# Reading a minibinder interface on a phage tail terminator-like protein

The target was a phage tail terminator-like protein from Azospirillum, or possibly one domain of it. Its site was a surface of strands and adjoining loops that mixed hydrophobic, polar and charged residues.

Target sequence: MSYASARAAVEDRLQANWTATPIAWENVDFDPQAPGGSFPAGGPFIAFTVLWGHEWQRSFGADVNLYRNTGVLQLHVRTARGVGTSQAHTLADSLAALFRGQQFSGFTFWSAYPEPGEEEKEAGWYRVTVNVPFKLDEFY

Starting minibinder, 85 residues: SKELKRELKQAMYLFLAALQAPEDLSPDEVPEFIREFKEHNLSDNPEVMELFDQFIDELFEAGKFDPDNPDEMMKDFDEFLKKID

A model of the two together, with the target as the first chain:
């Protein structure tokens, strides 16, 4: 399993298709008050997390075999605290649509399961998370 | 607790992913499948594993365990979470 290439496939899809907000890439400096481009200071932004499950060997060949990994793509939307919830849920719906039911780069994504929004009191954000279960098939 | 509920939710989403990955999971394969899932994903958190077991047992006793209908199992799971506290 190449976790690096799997993460890159999700990143590439977001980079190619998501223009509504800045993206806070994992382990990359990101300041919501100075997001870059034409985005407003303190405006909404997104991030993602991958929860990895278990790997199954799905074929038993001599040299190359099919391996299946399962996991959950967690899509996080953050909007300013205190301005209601509509923007966060609208962005979450749009973000989930990039992955719900899609197949690419060996991924198969299934239904999207939104969580109720929560306030992050320390940072001043309202967060909505959408969970998208997946499988990832690779030969190696 | 809130943290416990969050961890149990993550376990459930991982379980949904695991359930949908086999192309053909027969009913007689389900007990071993669940045991393997718990071993790989929940062994480090016995409180979450206990609650997960309780929820799965309730689904089986009610005849509601259905891998082809994950959305209904998630509705039942949401109701289960309300009972924890």
């Amino acid at each position: 399993m190449s976790y690096a290439s799997a993460r890159a496939a999700v990143e590439d899809r977001l980079q190619a298709n998501w223009t509504a907000t800045p993206i806070a890439w994992e382990n990359v400096d990101f300041d919501p008050q100075a997001p870059g481009g034409s985005f407003p200071a303190g405006g909404p932004f997104i991030a993602f997390t991958v929860l990895w499950g278990h790997e199954w060997q799905r074929s038993f060949g001599a040299d190359v075999n099919l391996y299946r990994n399962t996991g959950v793509l967690q899509l996080h939307v953050r909007t300013a605290r205190g301005v209601g919830t509509s923007q966060a849920h609208t962005l979450a719906d749009s973000l989930a649509a990039l992955f719900r039911g899609q197949q690419f780069s060996g991924f198969t994504f299934w239904s999207a399961y939104p969580e109720p929004g929560e306030e992050e009191k320390e940072a001043g954000w309202y967060r909505v998370t959408v969970n998208v279960p997946f499988k990832l098939d690779e030969f190696y | 607790s809130k943290e416990l509920k969050r961890e149990l939710k993550q376990a459930m989403y991982l379980f949904l992913a695991a359930l949908q990955a086999p192309e053909d999971l027969s009913p007689d394969e389900v007990p071993e499948f669940i045991r393997e899932f718990k071993e790989h994903n929940l062994s480090d958190n016995p409180e979450v594993m206990e609650l997960f077991d309780q929820f799965i047992d309730e689904l089986f006793e009610a005849g509601k365990f259905d891998p082809d209908n994950p959305d209904e199992m998630m509705k039942d799971f949401d109701e289960f979470l309300k009972k924890i506290d």

The binder's first helix lay across target residues L51, G71, V72 and P133, reaching W110 and R68 at its far end. Its second helix met target H54, and its fourth met target Y113. Every verdict on binding here came from computed assessments of predicted structures, with nothing measured. Each design was made from, and compared with, the best one so far, called the working design.

## The first helix and the loop beyond it

Design 1 combined A17M and A18G and was far less likely to bind, by the model. Binder A17 had rested on target P133, while binder A18 had grazed target W56 and T70. The mutant could not be placed reliably. Methionine may have crowded the interface, and glycine may have loosened the helix.

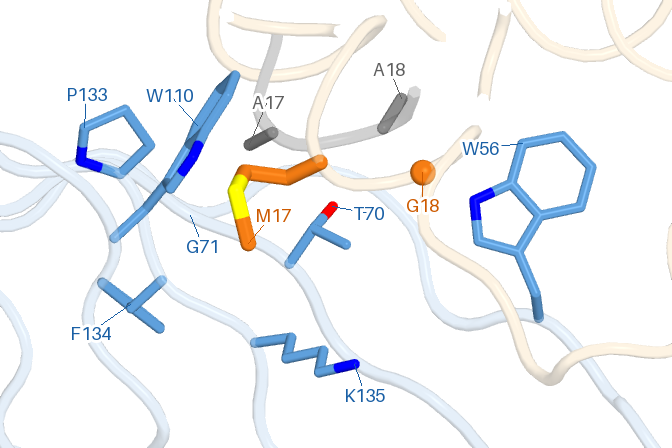
Binder mutations A17M and A18G are shown near target W56, T70 and P133, with old side chains gray, new ones orange and target residues blue. The close-ups each come from a single predicted structure, whose polar contacts are dashed; a bond that most other predictions lack is treated as absent in the text.

With A17Q and A21D, design 2 came out far behind in the prediction. Originally, binder A17 touched target P133 and the backbone of binder A21 hydrogen-bonded to target R68. Although aspartate might seem a good partner for arginine, no dependable complex emerged, and either mutation could have been responsible.

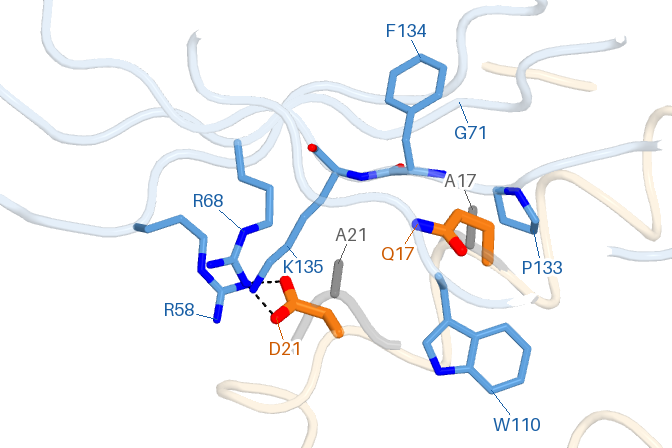
Binder mutations A17Q and A21D appear with target R58, R68 and P133.

In design 3, L14Q and E23M were expected to reduce affinity sharply. Binder L14 had covered target L51, G71 and V72, and binder E23, in the loop, had formed a salt bridge with target R68. The new binding arrangement was uncertain, plausibly because a hydrophobic anchor turned polar just as a useful charge disappeared.

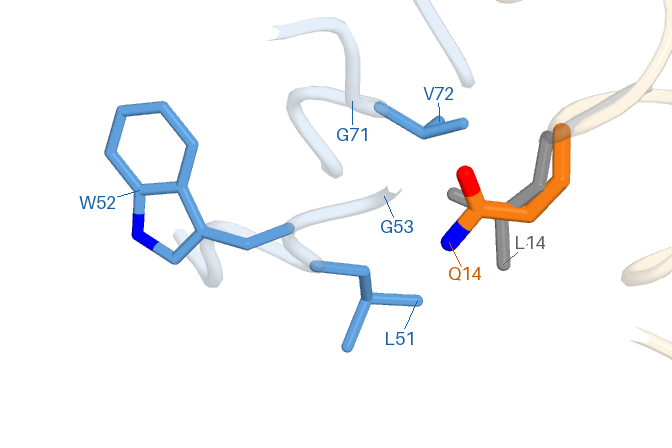
Binder mutation L14Q is drawn beside target L51, G71 and V72.

Design 4 carried A21W and P70V and was predicted to bind much more weakly. Binder W21 kept the backbone bond to target R68 and added packing against target W56, R58 and R68, while binder E36 reached target W56. Binder position 70 only brushed target Y113, before and after. These added contacts did not explain the decline.

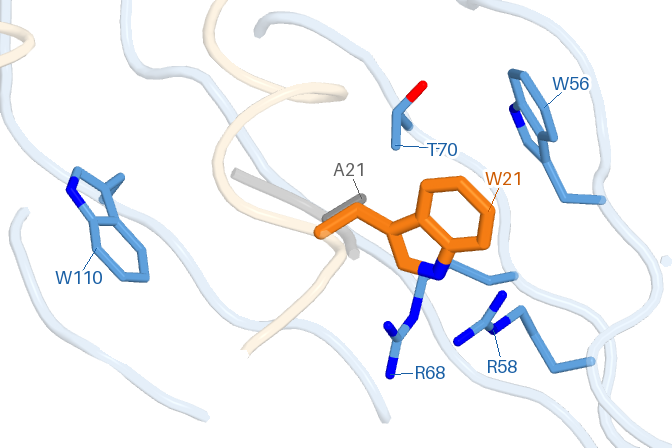
Binder mutation A21W is shown among target W56, R58 and R68.

The mutations of design 5, K2Q and E23Y, were predicted to diminish binding greatly. Salt bridges vanished between binder K2 and target E118 and between binder E23 and target R68. The glutamine found no lasting partner, and the tyrosine merely skimmed target R68 and K135, so lost charge pairing was a likely cause.

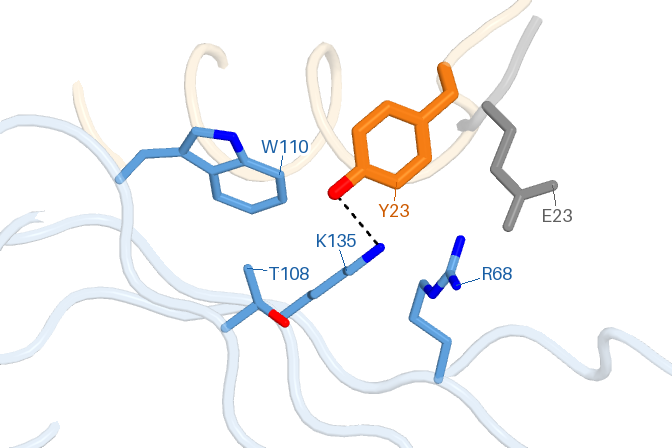
Binder mutation E23Y appears near target R68, W110 and K135.

Design 6, with Q10V and Q20E, came out behind in the prediction. Like the glutamines they replaced, binder V10 lay against target L51 and binder E20 against target W110. Elsewhere, binder D71 gained a hydrogen bond to target S111, but binder L14 lost touch with target L51, suggesting a less favorable seating of the helix.

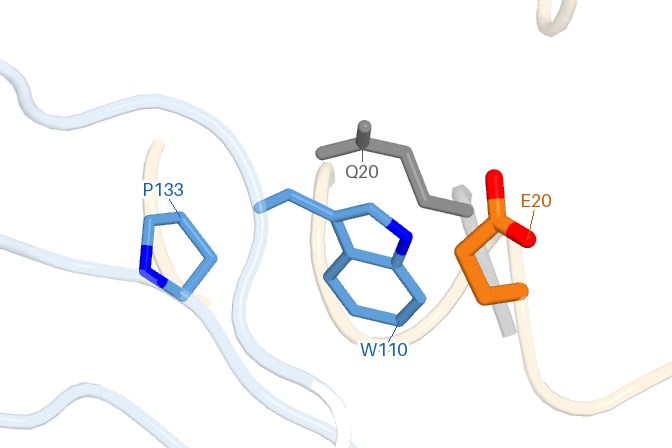
Binder mutation Q20E is drawn with target W110 and P133.

L14V and E23I made design 7 much less likely to bind, by the model. It gave no trustworthy arrangement to inspect. Valine is hydrophobic but shorter than leucine and less suited to helices, so it may have covered target L51, G71 and V72 poorly. Isoleucine could not replace the salt bridge to target R68.

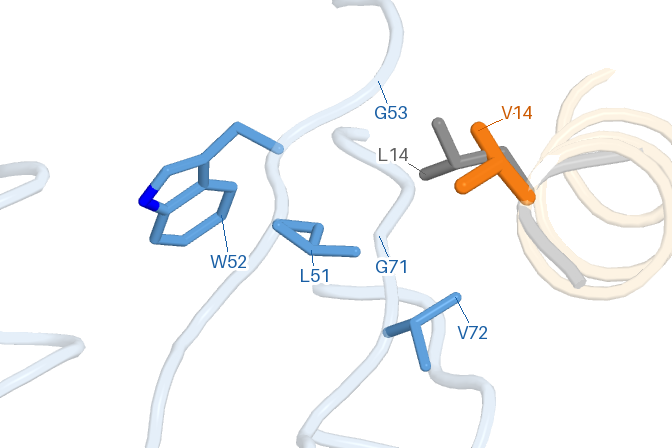
Binder mutation L14V is shown with target L51, G71 and V72.

Design 8 introduced Y13W and N41D, which were expected to reduce affinity. Binder W13 retained the tyrosine's contacts with target V72, Y113 and N131, adding target P133 and a hydrogen bond to target E115. Binder position 41 remained peripheral. Despite further gains elsewhere, binder L14 left target G71 and V72, and binder L16 left target Y113. The larger ring may have displaced its neighbors.

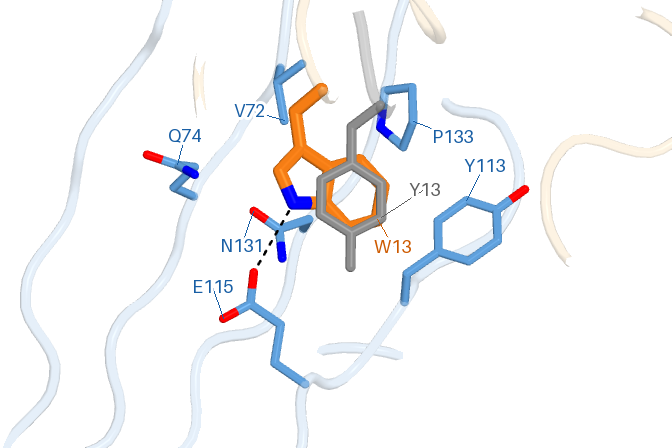
Binder mutation Y13W appears among target V72, Y113, E115, N131 and P133.

Pairing L14A with A17L put design 9 far behind in the prediction. The model could not settle on a complex. Moving bulk one turn along the helix may have left a hollow over target L51 and V72 while overfilling the space beside target P133.

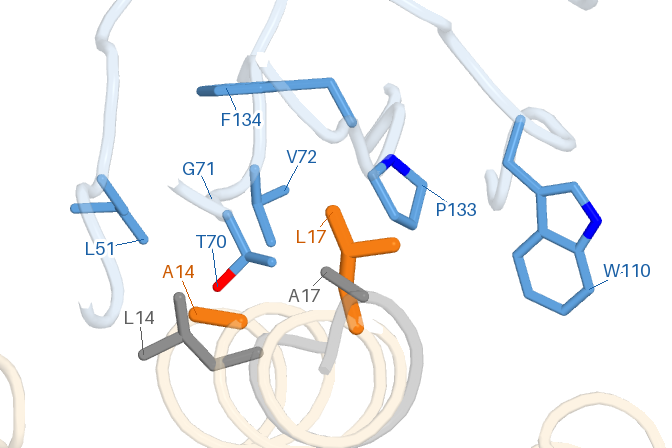
Binder mutations L14A and A17L are drawn near target L51, V72 and P133.

## The fourth helix at target Y113

Design 10 contained D71N and M74R and was predicted to bind far more weakly. Binder position 71 still hydrogen-bonded to target Y113, binder position 74 still leaned on that ring, and binder E36 gained contact with target W56. The contacts offered no clear explanation, although the mutations did make this patch more positive. The starting sequence remained the working design.

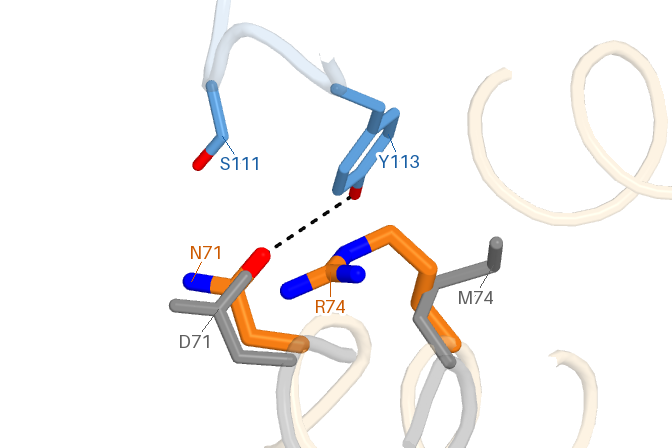
Binder mutations D71N and M74R are shown beside target S111 and Y113.

## Across the strands, from target Q74 to R68

Design 11 contained Q10N and D28E and was predicted to bind far more tightly. Binder N10 kept the glutamine's contact with target L51 and added a hydrogen bond to target Q74. Target E115 also gained a salt bridge from binder R6 and packing from binder Y13. Binder position 28 had no stable target contact in either form, so the shorter amide at position 10 was the likelier contributor, though it was never tested alone. Both mutations entered the working design.

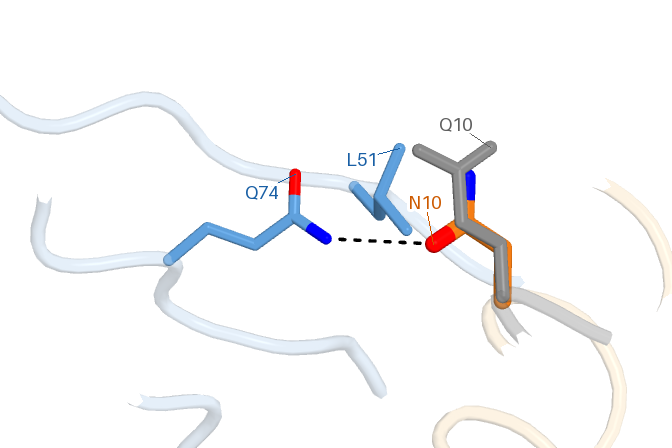
Binder mutation Q10N appears with target L51 and Q74.

In design 12, L14Q and A21P were expected to reduce affinity substantially. Binder Q14 still touched target V72 and hydrogen-bonded to the backbone of target W52, but gave up the leucine's packing on target L51 and G71. Binder P21 met target W110 and lost the backbone bond to target R68, which gained a salt bridge from binder D24. The new contacts apparently could not repay the losses, and proline may also have strained the helix.

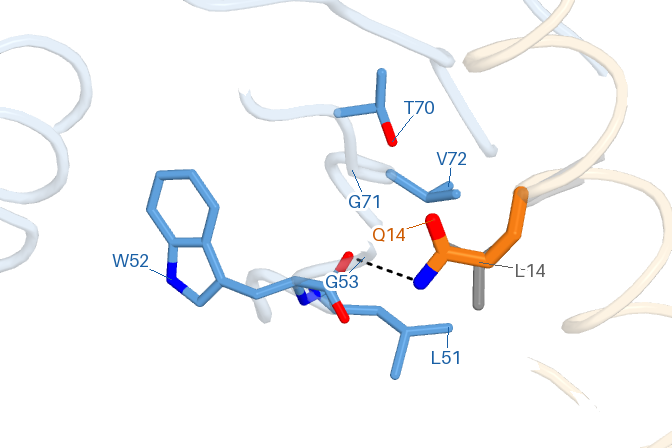
Binder mutation L14Q is drawn near target L51, W52, G71 and V72.

A17M and N41F left design 13 far less likely to bind, by the model. In the working design, binder A17 sat on target P133, while binder N41 lay against target H54 and hydrogen-bonded to its backbone. The mutant's placement was unresolved. Crowding at binder position 17 was again plausible, but phenylalanine also lacks the side-chain amide needed for that bond.

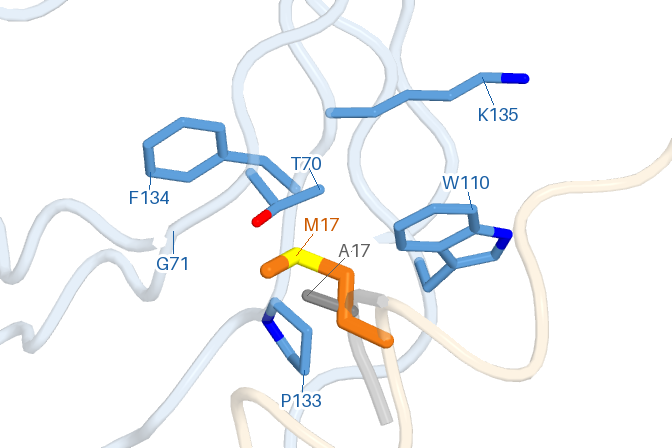
Binder mutation A17M is shown among target G71, W110 and P133.

With A21G and P22A, design 14 came out ahead in the prediction. Binder G21 preserved the backbone bond to target R68. Whereas binder P22 had only grazed that arginine, A22 formed a backbone hydrogen bond to target R58, and binder A17 now reached target G71 too. A smaller, less constrained helix end may have settled closer to the target. Both mutations were carried forward, their separate contributions unknown.

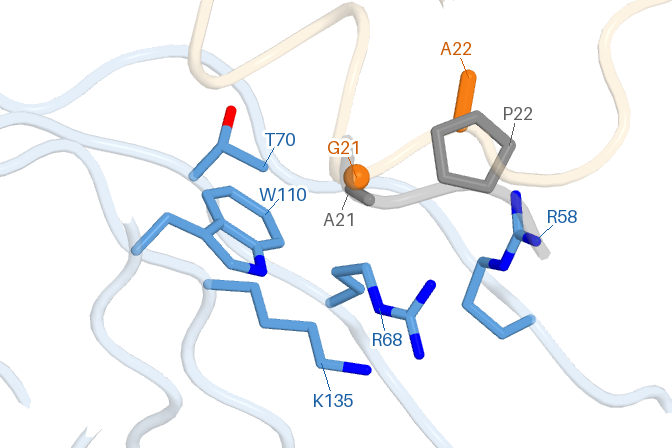
Binder mutations A21G and P22A appear beside target R58, R68 and W110.

## The polar patch around target E115

Design 15 brought in R6F and N10D, which were predicted to diminish binding. Binder D10 kept the asparagine's contacts with target L51 and Q74, but binder F6 offered nothing in place of the salt bridge to target E115. Binder Y13 gained packing on target Y113 while losing its hold on target E115 and its hydrogen bond to target N131. This suggested that the polar contacts supported one another.

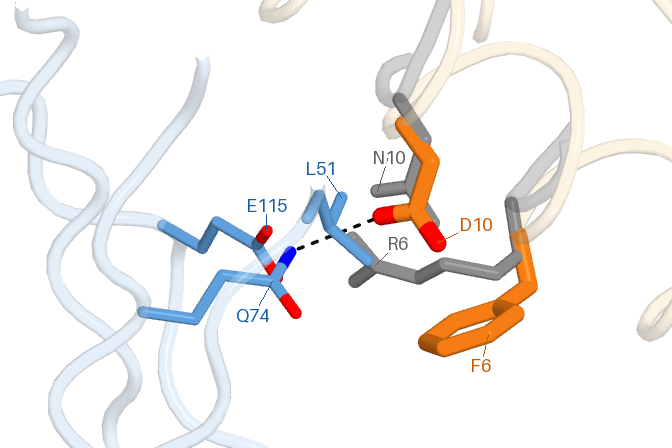
Binder mutations R6F and N10D are drawn with target L51, Q74 and E115.

Carrying N10I and Y13E, design 16 was predicted to bind much more weakly. Binder N10 had hydrogen-bonded to target Q74, and binder Y13 had covered target V72 while bonding to target E115 and N131. No convincing complex was found. Isoleucine cannot make the asparagine's bond, and glutamate, besides lacking a ring, may have repelled target E115.

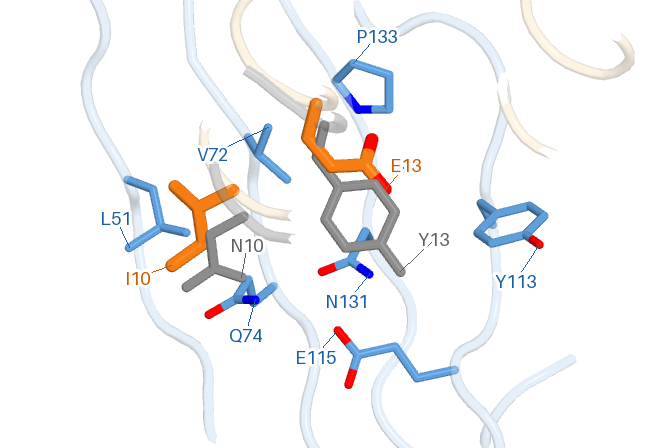
Binder mutations N10I and Y13E are shown near target V72, Q74, E115 and N131.

## The surface around target G71

The combination of A17R and F33L in design 17 was expected to reduce affinity severely. Binder A17 had fitted against target G71 and P133, and binder F33, on the second helix, against target W56. The mutant's geometry was too uncertain to interpret. Arginine probably lacked room, as inferred for the other enlargements of A17, though losing the aromatic partner of target W56 could also have mattered.

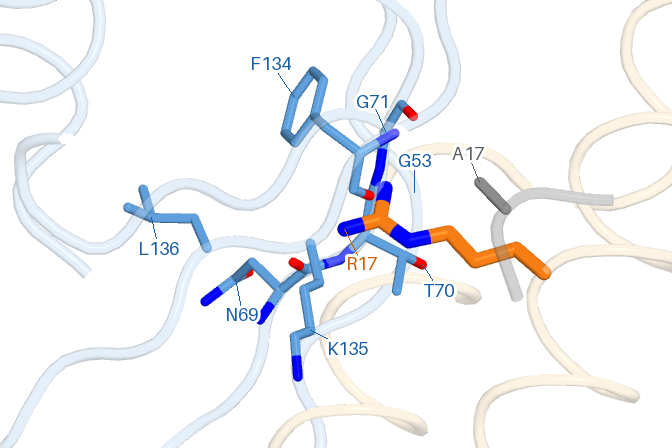
Binder mutation A17R is laid onto the working design's pose, near target T70, G71 and F134.

Design 18, bearing L14F and E23K, came out far behind in the prediction. Binder F14 kept the leucine's partners and spread onto target W52 and G53, but binder N10 lost its packing on target L51, as did binder Y13 on target E115. Binder E23 had paired with target R68 and K135, whereas K23 made no persistent contact. Charge repulsion, an oversized ring or both could account for the result.

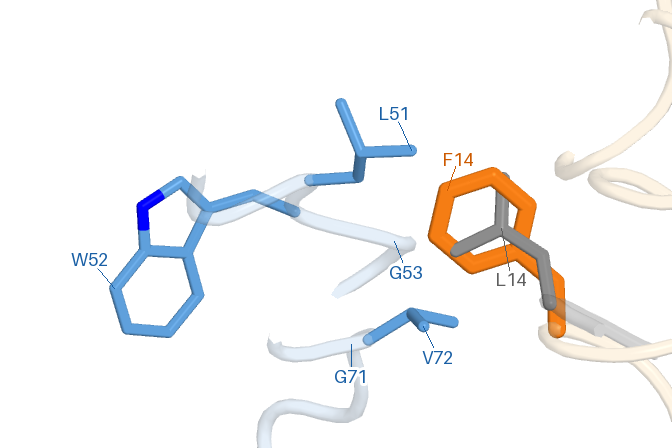
Binder mutation L14F appears among target L51, W52, G53, G71 and V72.

## What the target wants from a binder

Design 14 was the best overall. It carried Q10N, A21G, P22A and D28E, had a confidently modelled interface, and was predicted to bind far more tightly than the start.

Final sequence: SKELKRELKNAMYLFLAALQGAEDLSPEEVPEFIREFKEHNLSDNPEVMELFDQFIDELFEAGKFDPDNPDEMMKDFDEFLKKID

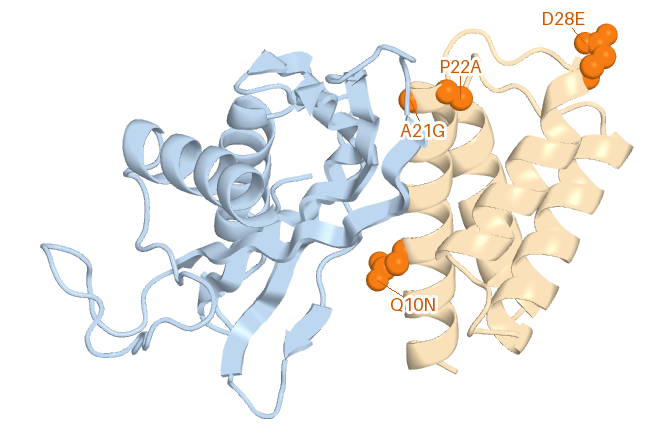
The whole final complex is shown with the target pale blue, the binder pale orange and the side chains that differ from the start as orange spheres.

The predictions favored a closely fitted first helix, with binder L14 over target L51, G71 and V72, and a small binder A17 against target G71 and P133. Beside this core, they favored binder N10 for target Q74, binder Y13 for target E115 and N131, and a positive binder R6 for target E115. At the far end, small binder residues G21 and A22 offered their backbone to target R68 and R58, while acidic binder E23 paired with target R68 and K135. Support came from binder L16, D71 and M74 on target Y113, binder Q20 on target W110, and the second helix on target H54 and W56.

The predictions disfavored designs that enlarged binder A17, made binder L14 smaller, polar or aromatic, replaced binder Y13, or removed the negative charge of binder E23. Because mutations always came in pairs, these preferences remained inferences. Matching size and charge appeared to matter more than simply adding contacts.